# Tuning a minibinder against an SRPBCC domain protein

The surface this binder covers combines a helical stretch bearing glutamates, a patch of aromatic side chains on strands and loops, and a tail at the end of the chain. It belongs to an SRPBCC domain-containing protein from Chitinophagaceae, and the 67-residue minibinder lays two helices against it. All structures and binding effects described here are computed, not observed in experiments.

Target sequence: MKHNTSDFNCSITVPASASRAFQSICNVDAWWTTDLHGNTQHLNDSFTVAFYGETFVKFLITEMLPEKKIIWLVTDCYLHWIENKHEWTNTRVIWEIVQQGNQTHIHMTHEGLIPSAECYASCKEGWNEHIRGSLFQLLTQGKGNPVLPK

Starting binder: NSDLDFIEYLLEMLIAIYEYILEAEEEGGEDDEDEIETGRQNFPFYFRMLLRAIDRVLEKERRRQQQ

In silico complex, binder last:
Amino acid sequence: MKHNTSDFNCSITVPASASRAFQSICNVDAWWTTDLHGNTQHLNDSFTVAFYGETFVKFLITEMLPEKKIIWLVTDCYLHWIENKHEWTNTRVIWEIVQQGNQTHIHMTHEGLIPSAECYASCKEGWNEHIRGSLFQLLTQGKGNPVLPK
Amino acid sequence: NSDLDFIEYLLEMLIAIYEYILEAEEEGGEDDEDEIETGRQNFPFYFRMLLRAIDRVLEKERRRQQQ
Repeated sequence: MKHNTSDFNCSITVPASASRAFQSICNVDAWWTTDLHGNTQHLNDSFTVAFYGETFVKFLITEMLPEKKIIWLVTDCYLHWIENKHEWTNTRVIWEIVQQGNQTHIHMTHEGLIPSAECYASCKEGWNEHIRGSLFQLLTQGKGNPVLPK
Repeated sequence: NSDLDFIEYLLEMLIAIYEYILEAEEEGGEDDEDEIETGRQNFPFYFRMLLRAIDRVLEKERRRQQQ
């Protein structure tokens, strides 16, 4: 029974259009990792992101409302440093985009990534660094800081 | 213990980035320069993640000693 749990979430606000925000989120290798395989642009696309060692995450895009919403379903993963290697499988990464004037708010919820998860502390820090750092930099300065190939 | 395993993972990654930068600098070339600059930007990014993981371990130990 779960108490005091909430899905991880992270928000940034950028002086960019909703169209630019949507496109940048979908350009996963521009902000998250350059070890990207598959397609990230359309509903029903699938893709895999990979990191140092054996770590990878596979996604299926299950919802895409242009400039407004994207849902990535985690279909498989391997998180090298924890015992529950497949902990992200069947969780969802939900992106919501709202433009208010010349500012755009990007809100990400990782449904199923909760404080009781084995990876929560490390995965929370990884999401914060990539979203608040790299994606923010991509949208404000034109260049992200994705993980290099292993 | 997952924080300690994450620290080890980050250390291995940071060492790999550093060694890659060193090899690229020795070989030279224009394409290598872009990769060197990306590595220089990535290193502090993951180093902050390492420091935060270490801080979590130290804070947990401080709280245990206050019990």

Every mutation is made in the binder, and each mutant is built from and compared with the best design so far, initially the starting binder.

## G39L

Is the G39L mutant predicted to bind more tightly than the best design so far?

Result: No, less tightly, and it is set aside. Gly39, in the binder's second helix, only grazes the target's Leu148. Leucine offers more nonpolar surface, but this mutant cannot be placed reliably on the target, so the contacts leave the loss unexplained.

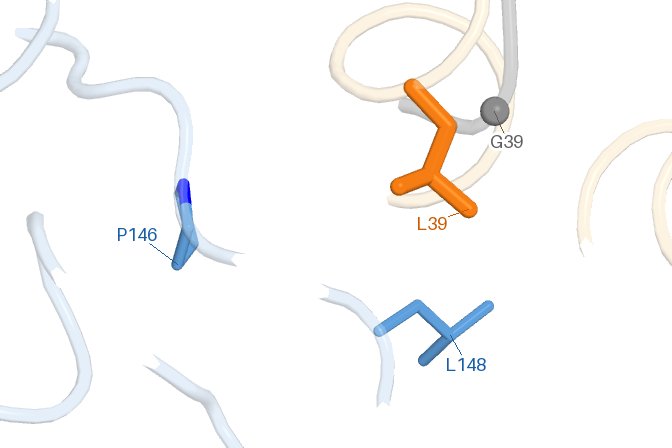
G39L beside the target's Pro146 and Leu148, with the old side chain gray, the new one orange and target residues blue, as in all close-ups. Here and below, any dashes link polar atoms that lie close in one sampled model; some don't hold up in repeat predictions, and the text doesn't count them.

## E12L and F45P

Would E12L with F45P make predicted binding worse or better?

Result: Much worse, and both are dropped. The binder's Glu12, in the first helix, rests against the target's Tyr52, while Phe45, in the second, lies on the target's Glu129 and His130. The mutant has no dependable bound structure. Proline tends to disrupt helices and is a natural suspect, but neither mutation is tested alone.

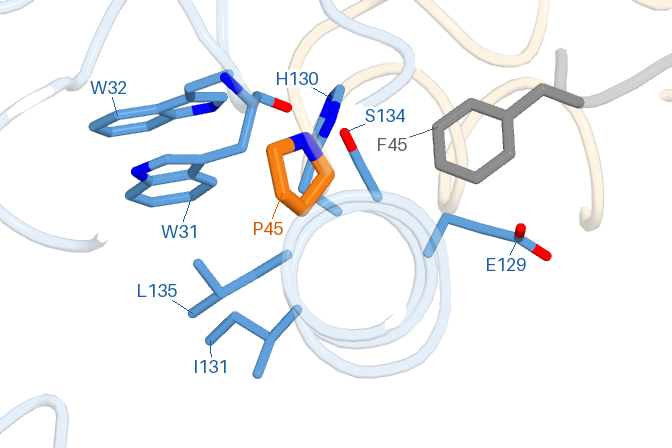
F45P overlaid on the earlier design's pose, with target residues including Glu129, His130 and Ser134.

## R48Q

Would you expect R48Q to destabilise the modelled complex?

Result: Yes, probably by a lot, so arginine stays. In the binder's second helix, Arg48 forms a salt bridge with the target's Glu129. Glutamine can make hydrogen bonds but is shorter and uncharged, and no convincing binding arrangement emerges. This acidic spot seems to need a positive partner.

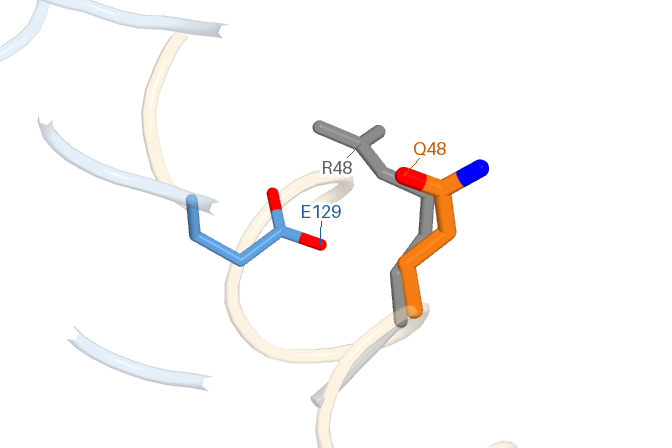
R48Q overlaid on the earlier design's pose, next to the target's Glu129.

## S2A

Claim: the S2A mutant and the best design so far are predicted to bind about equally. True or false?

Result: True, and the mutation is not adopted. Ser2, at the start of the binder's first helix, hydrogen-bonds to the backbone of the target's Glu118. Alanine lacks the hydroxyl and merely brushes the target's Trp81 and Glu118. Although a few contacts shift elsewhere too, the serine's bond appears to contribute little.

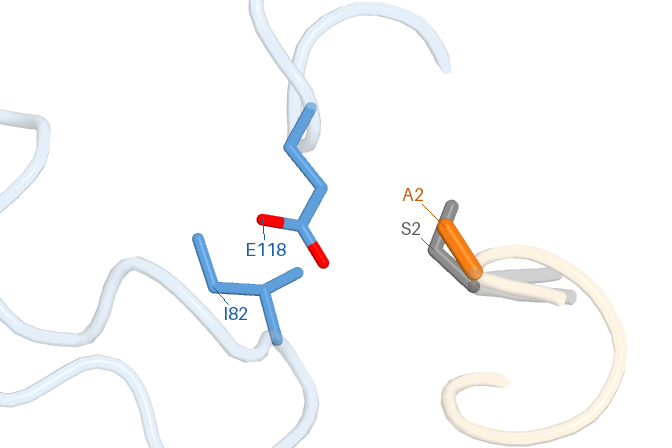
S2A near the target's Ile82 and Glu118.

## R56K

Does the R56K mutant bind more tightly, in prediction, than the best design so far?

Result: No, far less tightly, and it is discarded. Arg56, late in the binder's second helix, leans on the target's Ala121. Lysine keeps the charge, yet its complex is too uncertain to read. Arginine's reach or broad, flat tip may matter, though that modest contact hardly explains so large a loss.

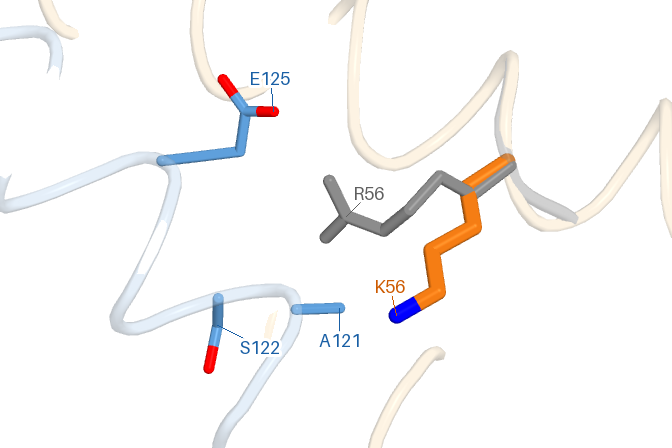
R56K overlaid on the earlier design's pose, beside the target's Ala121, Ser122 and Glu125.

## Y9F

Would Y9F leave the binder worse or better at binding in the model?

Result: Worse, so tyrosine stays. Tyr9, in the binder's first helix, nestles among the target's Tyr52, His80 and Trp81 and hydrogen-bonds to Thr55 and the Tyr52 backbone. Phenylalanine still meets Tyr52 and His80 but loses the hydrogen bonds and the Trp81 contact. The hydroxyl probably helps seat the ring.

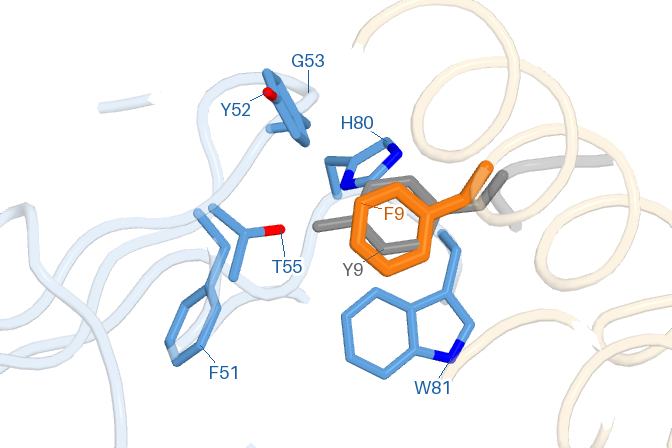
Y9F among target residues including Tyr52, Thr55, His80 and Trp81.

## Y46R

Should Y46R be expected to destabilise the complex?

Result: Yes, it is likely much less stable, and the mutation is dropped. Tyr46, in the binder's second helix, hydrogen-bonds to the target's His130 and sits against both His130 and Val147. With arginine, the binder's placement becomes uncertain. A flexible, charged chain is plausibly a poor substitute for a ring on this partly nonpolar surface.

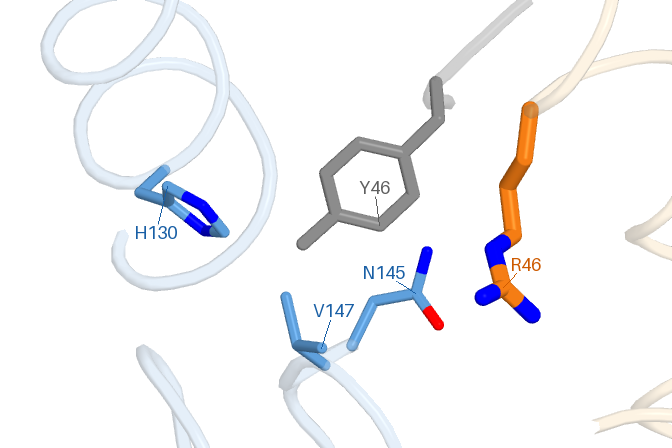
Y46R overlaid on the earlier design's pose, with the target's His130, Asn145 and Val147.

## N42H

Claim: N42H leaves predicted binding about the same. True or false?

Result: False; the mutant is predicted to bind far worse and is not kept. From the binder's second helix, Asn42 hydrogen-bonds to the target's tail at Asn145 and the backbone of Pro146. The histidine mutant yields no trustworthy complex. Its bulkier ring probably cannot reproduce the geometry of asparagine's small amide.

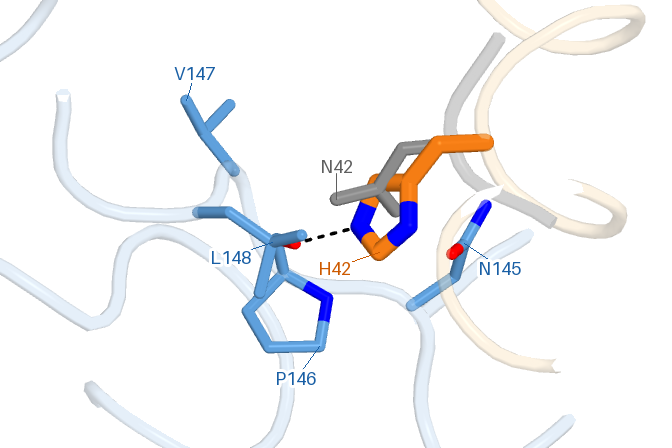
N42H against the target's Asn145, Pro146, Val147 and Leu148.

## S2A and R52Y

Is the mutant carrying S2A and R52Y expected to bind more tightly than the best design so far?

Result: No, less tightly, and neither is kept. Ala2 again gives up the bond to the target's Glu118. The binder's Arg52, in the second helix, forms salt bridges with the target's Glu125 and Glu129, whereas tyrosine only rests on Glu125. The binder's Tyr9 also loses touch with the target's Thr55 and Trp81. Since S2A alone changes little, R52Y and its lost charge are the likelier cause.

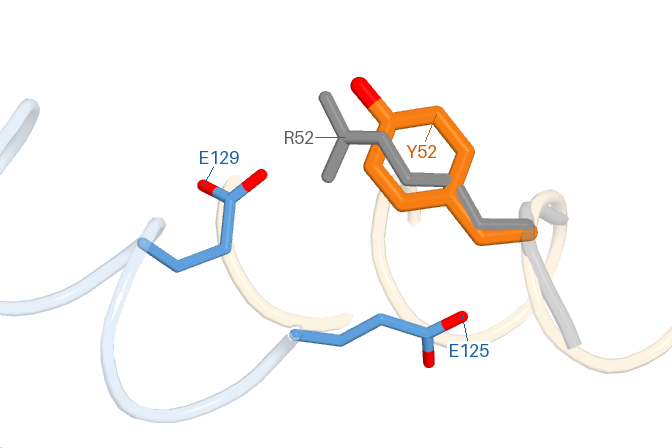
R52Y facing the target's Glu125 and Glu129.

## F45M

Would F45M make computed binding worse or better?

Result: Much better, and this becomes the best design so far. Like the phenylalanine it replaces, the binder's Met45 lies on the target's Glu129 and His130. Elsewhere, the binder's Gln41 gains a hydrogen bond to the target's Gln137, while Tyr9 and Tyr46 lose theirs to the target's Thr55 and His130. These shifts do not explain the gain, but a flexible nonpolar chain may follow the helical surface better than a rigid ring.

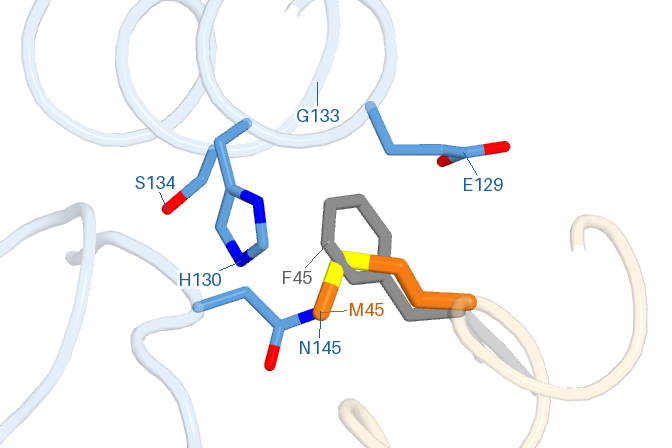
F45M beside target residues including Glu129, His130, Gly133 and Ser134.

## N42D and R56E

Would you expect N42D with R56E to destabilise the complex?

Result: Yes, severely in the prediction, so both are discarded. In the best design so far, the binder's Asn42 bonds to the target's Asn145 and the backbones of Pro146 and Leu148, and Arg56 forms a salt bridge with the target's Glu125. No reliable complex remains. Aspartate lacks asparagine's side-chain hydrogen-bond donor, and glutamate puts like charges together; either could be responsible.

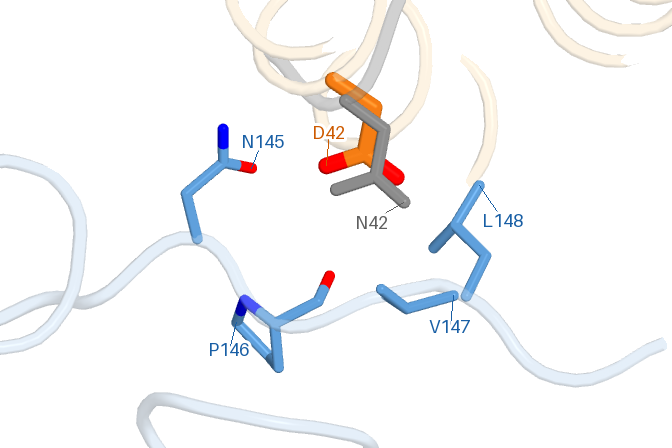
N42D alongside the target's Asn145, Pro146, Val147 and Leu148.

## Y9L and T38Y

Claim: the Y9L and T38Y double mutant is predicted to bind about as well as the best design so far. True or false?

Result: False; predicted binding is far worse, and the pair is dropped. Leucine removes the ring and hydroxyl that the binder's Tyr9 presents to the target's aromatic patch. Tyrosine adds bulk where Thr38, in the binder's second helix, meets the target's Leu148. The mutant's position is unresolved, and the two effects cannot be separated.

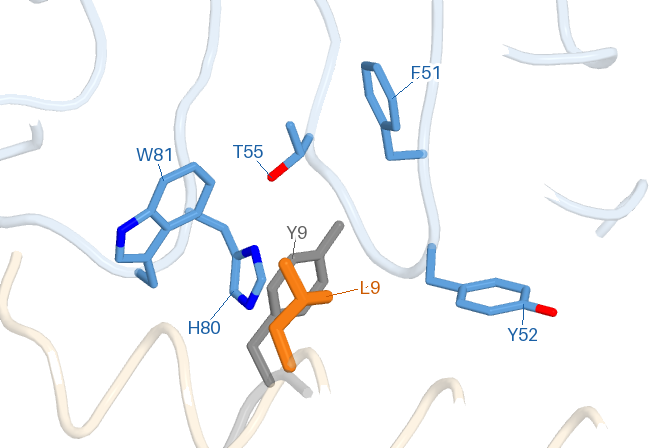
Y9L overlaid on the earlier design's pose, among target residues including Tyr52, His80 and Trp81.

## A16T and N42H

Do A16T and N42H together give tighter predicted binding than the best design so far?

Result: No, far weaker, and neither is carried forward. Ala16, in the binder's first helix, touches the target's Tyr52, and Asn42 grips the target's tail. Again there is no dependable bound structure. N42H already causes a large loss by itself in the starting design, so this says little about threonine at position 16.

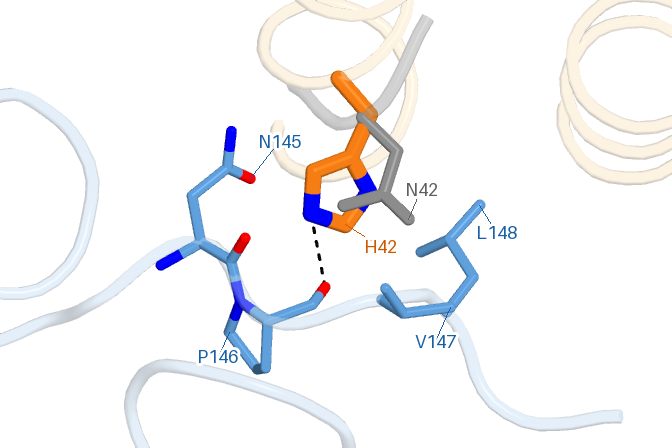
N42H with the target's tail from Asn145 to Leu148.

## Y9V

Would Y9V make the binder worse or better in modelled binding?

Result: Much worse, and Tyr9 stays. The mutant cannot be positioned with confidence. Valine is probably too short to reach across the target's Tyr52, His80 and Trp81, and its side chain cannot bond to the Tyr52 backbone. The milder loss with phenylalanine suggests that the ring matters as well as the hydroxyl.

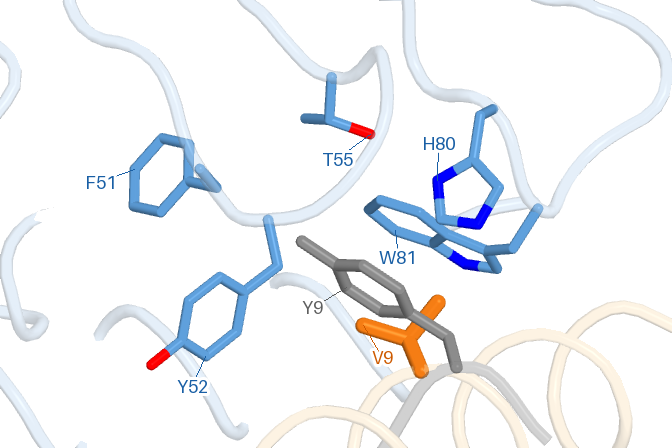
Y9V overlaid on the earlier design's pose, with target residues including Tyr52, Thr55, His80 and Trp81.

## G39M

Is G39M expected to destabilise the complex?

Result: No, the complex is likely stabilised, and this is now the best design so far. Where the binder's Gly39 scarcely reaches the target's Leu148, methionine settles against Leu148 and Lys150. The binder's Glu35 also meets Leu148, and Tyr9 regains its bond to the target's Thr55. Added nonpolar contact with the tail may help, although size alone cannot explain it, given the earlier loss with G39L.

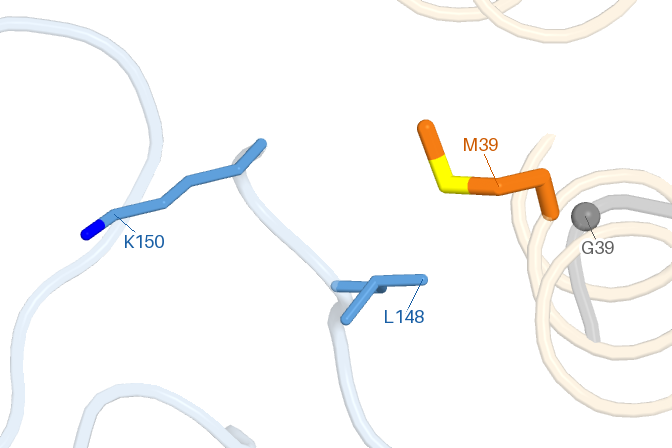
G39M next to the target's Leu148 and Lys150.

## D5N and M39L

Claim: D5N with M39L leaves predicted binding about unchanged. True or false?

Result: False; the mutant is predicted to bind better and becomes the best design so far. In the binder's first helix, Asn5 keeps aspartate's contact with the target's Trp81 and adds a hydrogen bond to its backbone, plausibly because an amide can donate one. The binder's Leu39 covers the target's Leu148 and Lys150 as methionine does. Neither mutation can take sole credit. Leucine at 39 fares poorly in the starting design, so its effect seems to depend on the rest of the binder.

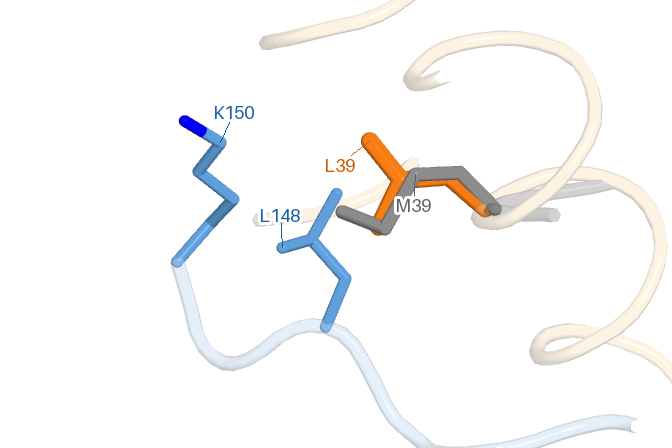
M39L against the target's Leu148 and Lys150.

## E35L

Is the E35L mutant computed to bind more tightly than the best design so far?

Result: No, less tightly, so glutamate stays. Glu35, in the binder's second helix, rests on the target's Leu148 and forms a salt bridge with Lys150. Leucine keeps only the Leu148 contact, and the binder's Tyr20 and Leu39 lose Lys150 too. The negative charge may hold that lysine where its neighbours can reach it.

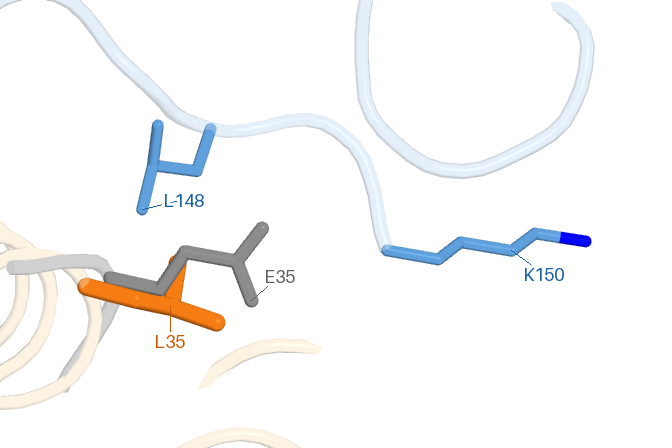
E35L beside the target's Leu148 and Lys150.

## S2R and N5F

Would S2R with N5F make predicted binding worse or better?

Result: Much worse, and both are dropped. The binder's Ser2 and Asn5 hydrogen-bond to the backbones of the target's Glu118 and Trp81, respectively. With the larger side chains, no credible bound arrangement is found. Crowding or lost bonding could be at fault, but neither mutation is isolated.

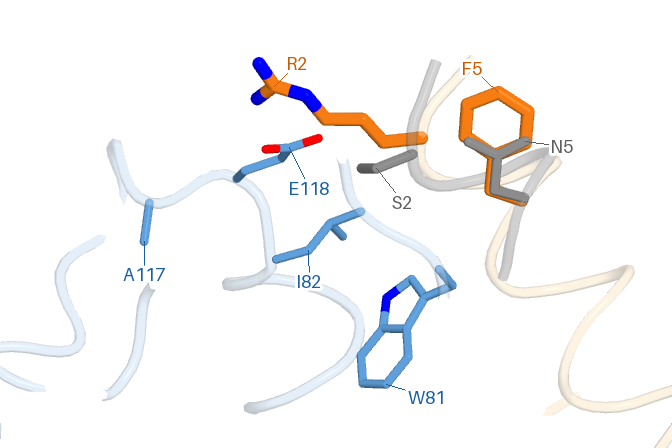
S2R and N5F near the target's Trp81, Ile82, Ala117 and Glu118.

## The final design

The best design overall carries D5N, G39L (by way of methionine) and F45M. It is predicted to bind far better than the starting binder, and its interface is modelled with confidence.

Final binder: NSDLNFIEYLLEMLIAIYEYILEAEEEGGEDDEDEIETLRQNFPMYFRMLLRAIDRVLEKERRRQQQ

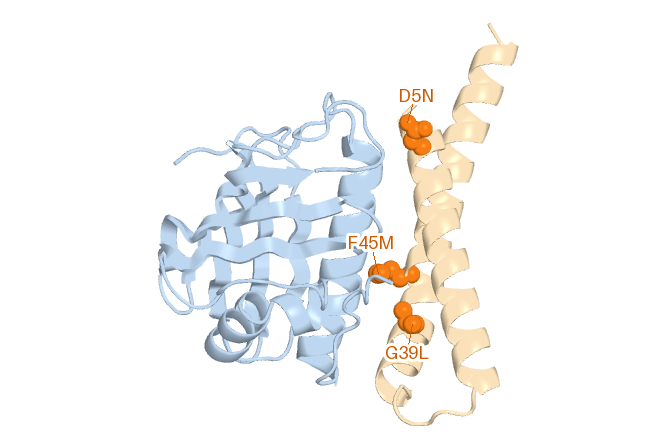
The whole final complex, with the target pale blue, the binder pale orange and the side chains that differ from the start as orange spheres.

## What this target wants from a binder

At the target's aromatic patch of Tyr52, His80 and Trp81, the predictions favor tyrosine at binder position 9, supplying both a ring and a hydroxyl. Asparagine at 5 bonds to the edge of this patch, though its benefit is seen only alongside M39L. Position 2 accepts serine or alanine.

Along the target's helical stretch, they favor arginines at binder positions 48, 52 and 56, near Glu129, Glu125 and Ala121. Flexible, nonpolar methionine is preferred to phenylalanine at 45, over the target's Glu129 and His130, with tyrosine beside it at 46, against Val147.

At the target's tail, they favor a small amide at binder position 42 for hydrogen bonding and glutamate at 35 to pair with the target's Lys150. Once Met45 is present, methionine at 39, or leucine together with Asn5, suits the target's Leu148 and Lys150.

The predictions argue against shrinking the binder's Tyr9, replacing Asn42, putting arginine at 46, or removing the charges at 35, 48 and 52. Even lysine for Arg56 is disfavored. Proline at 45 and bulky residues at 2 and 5 also deserve caution, though that evidence comes only from double mutants.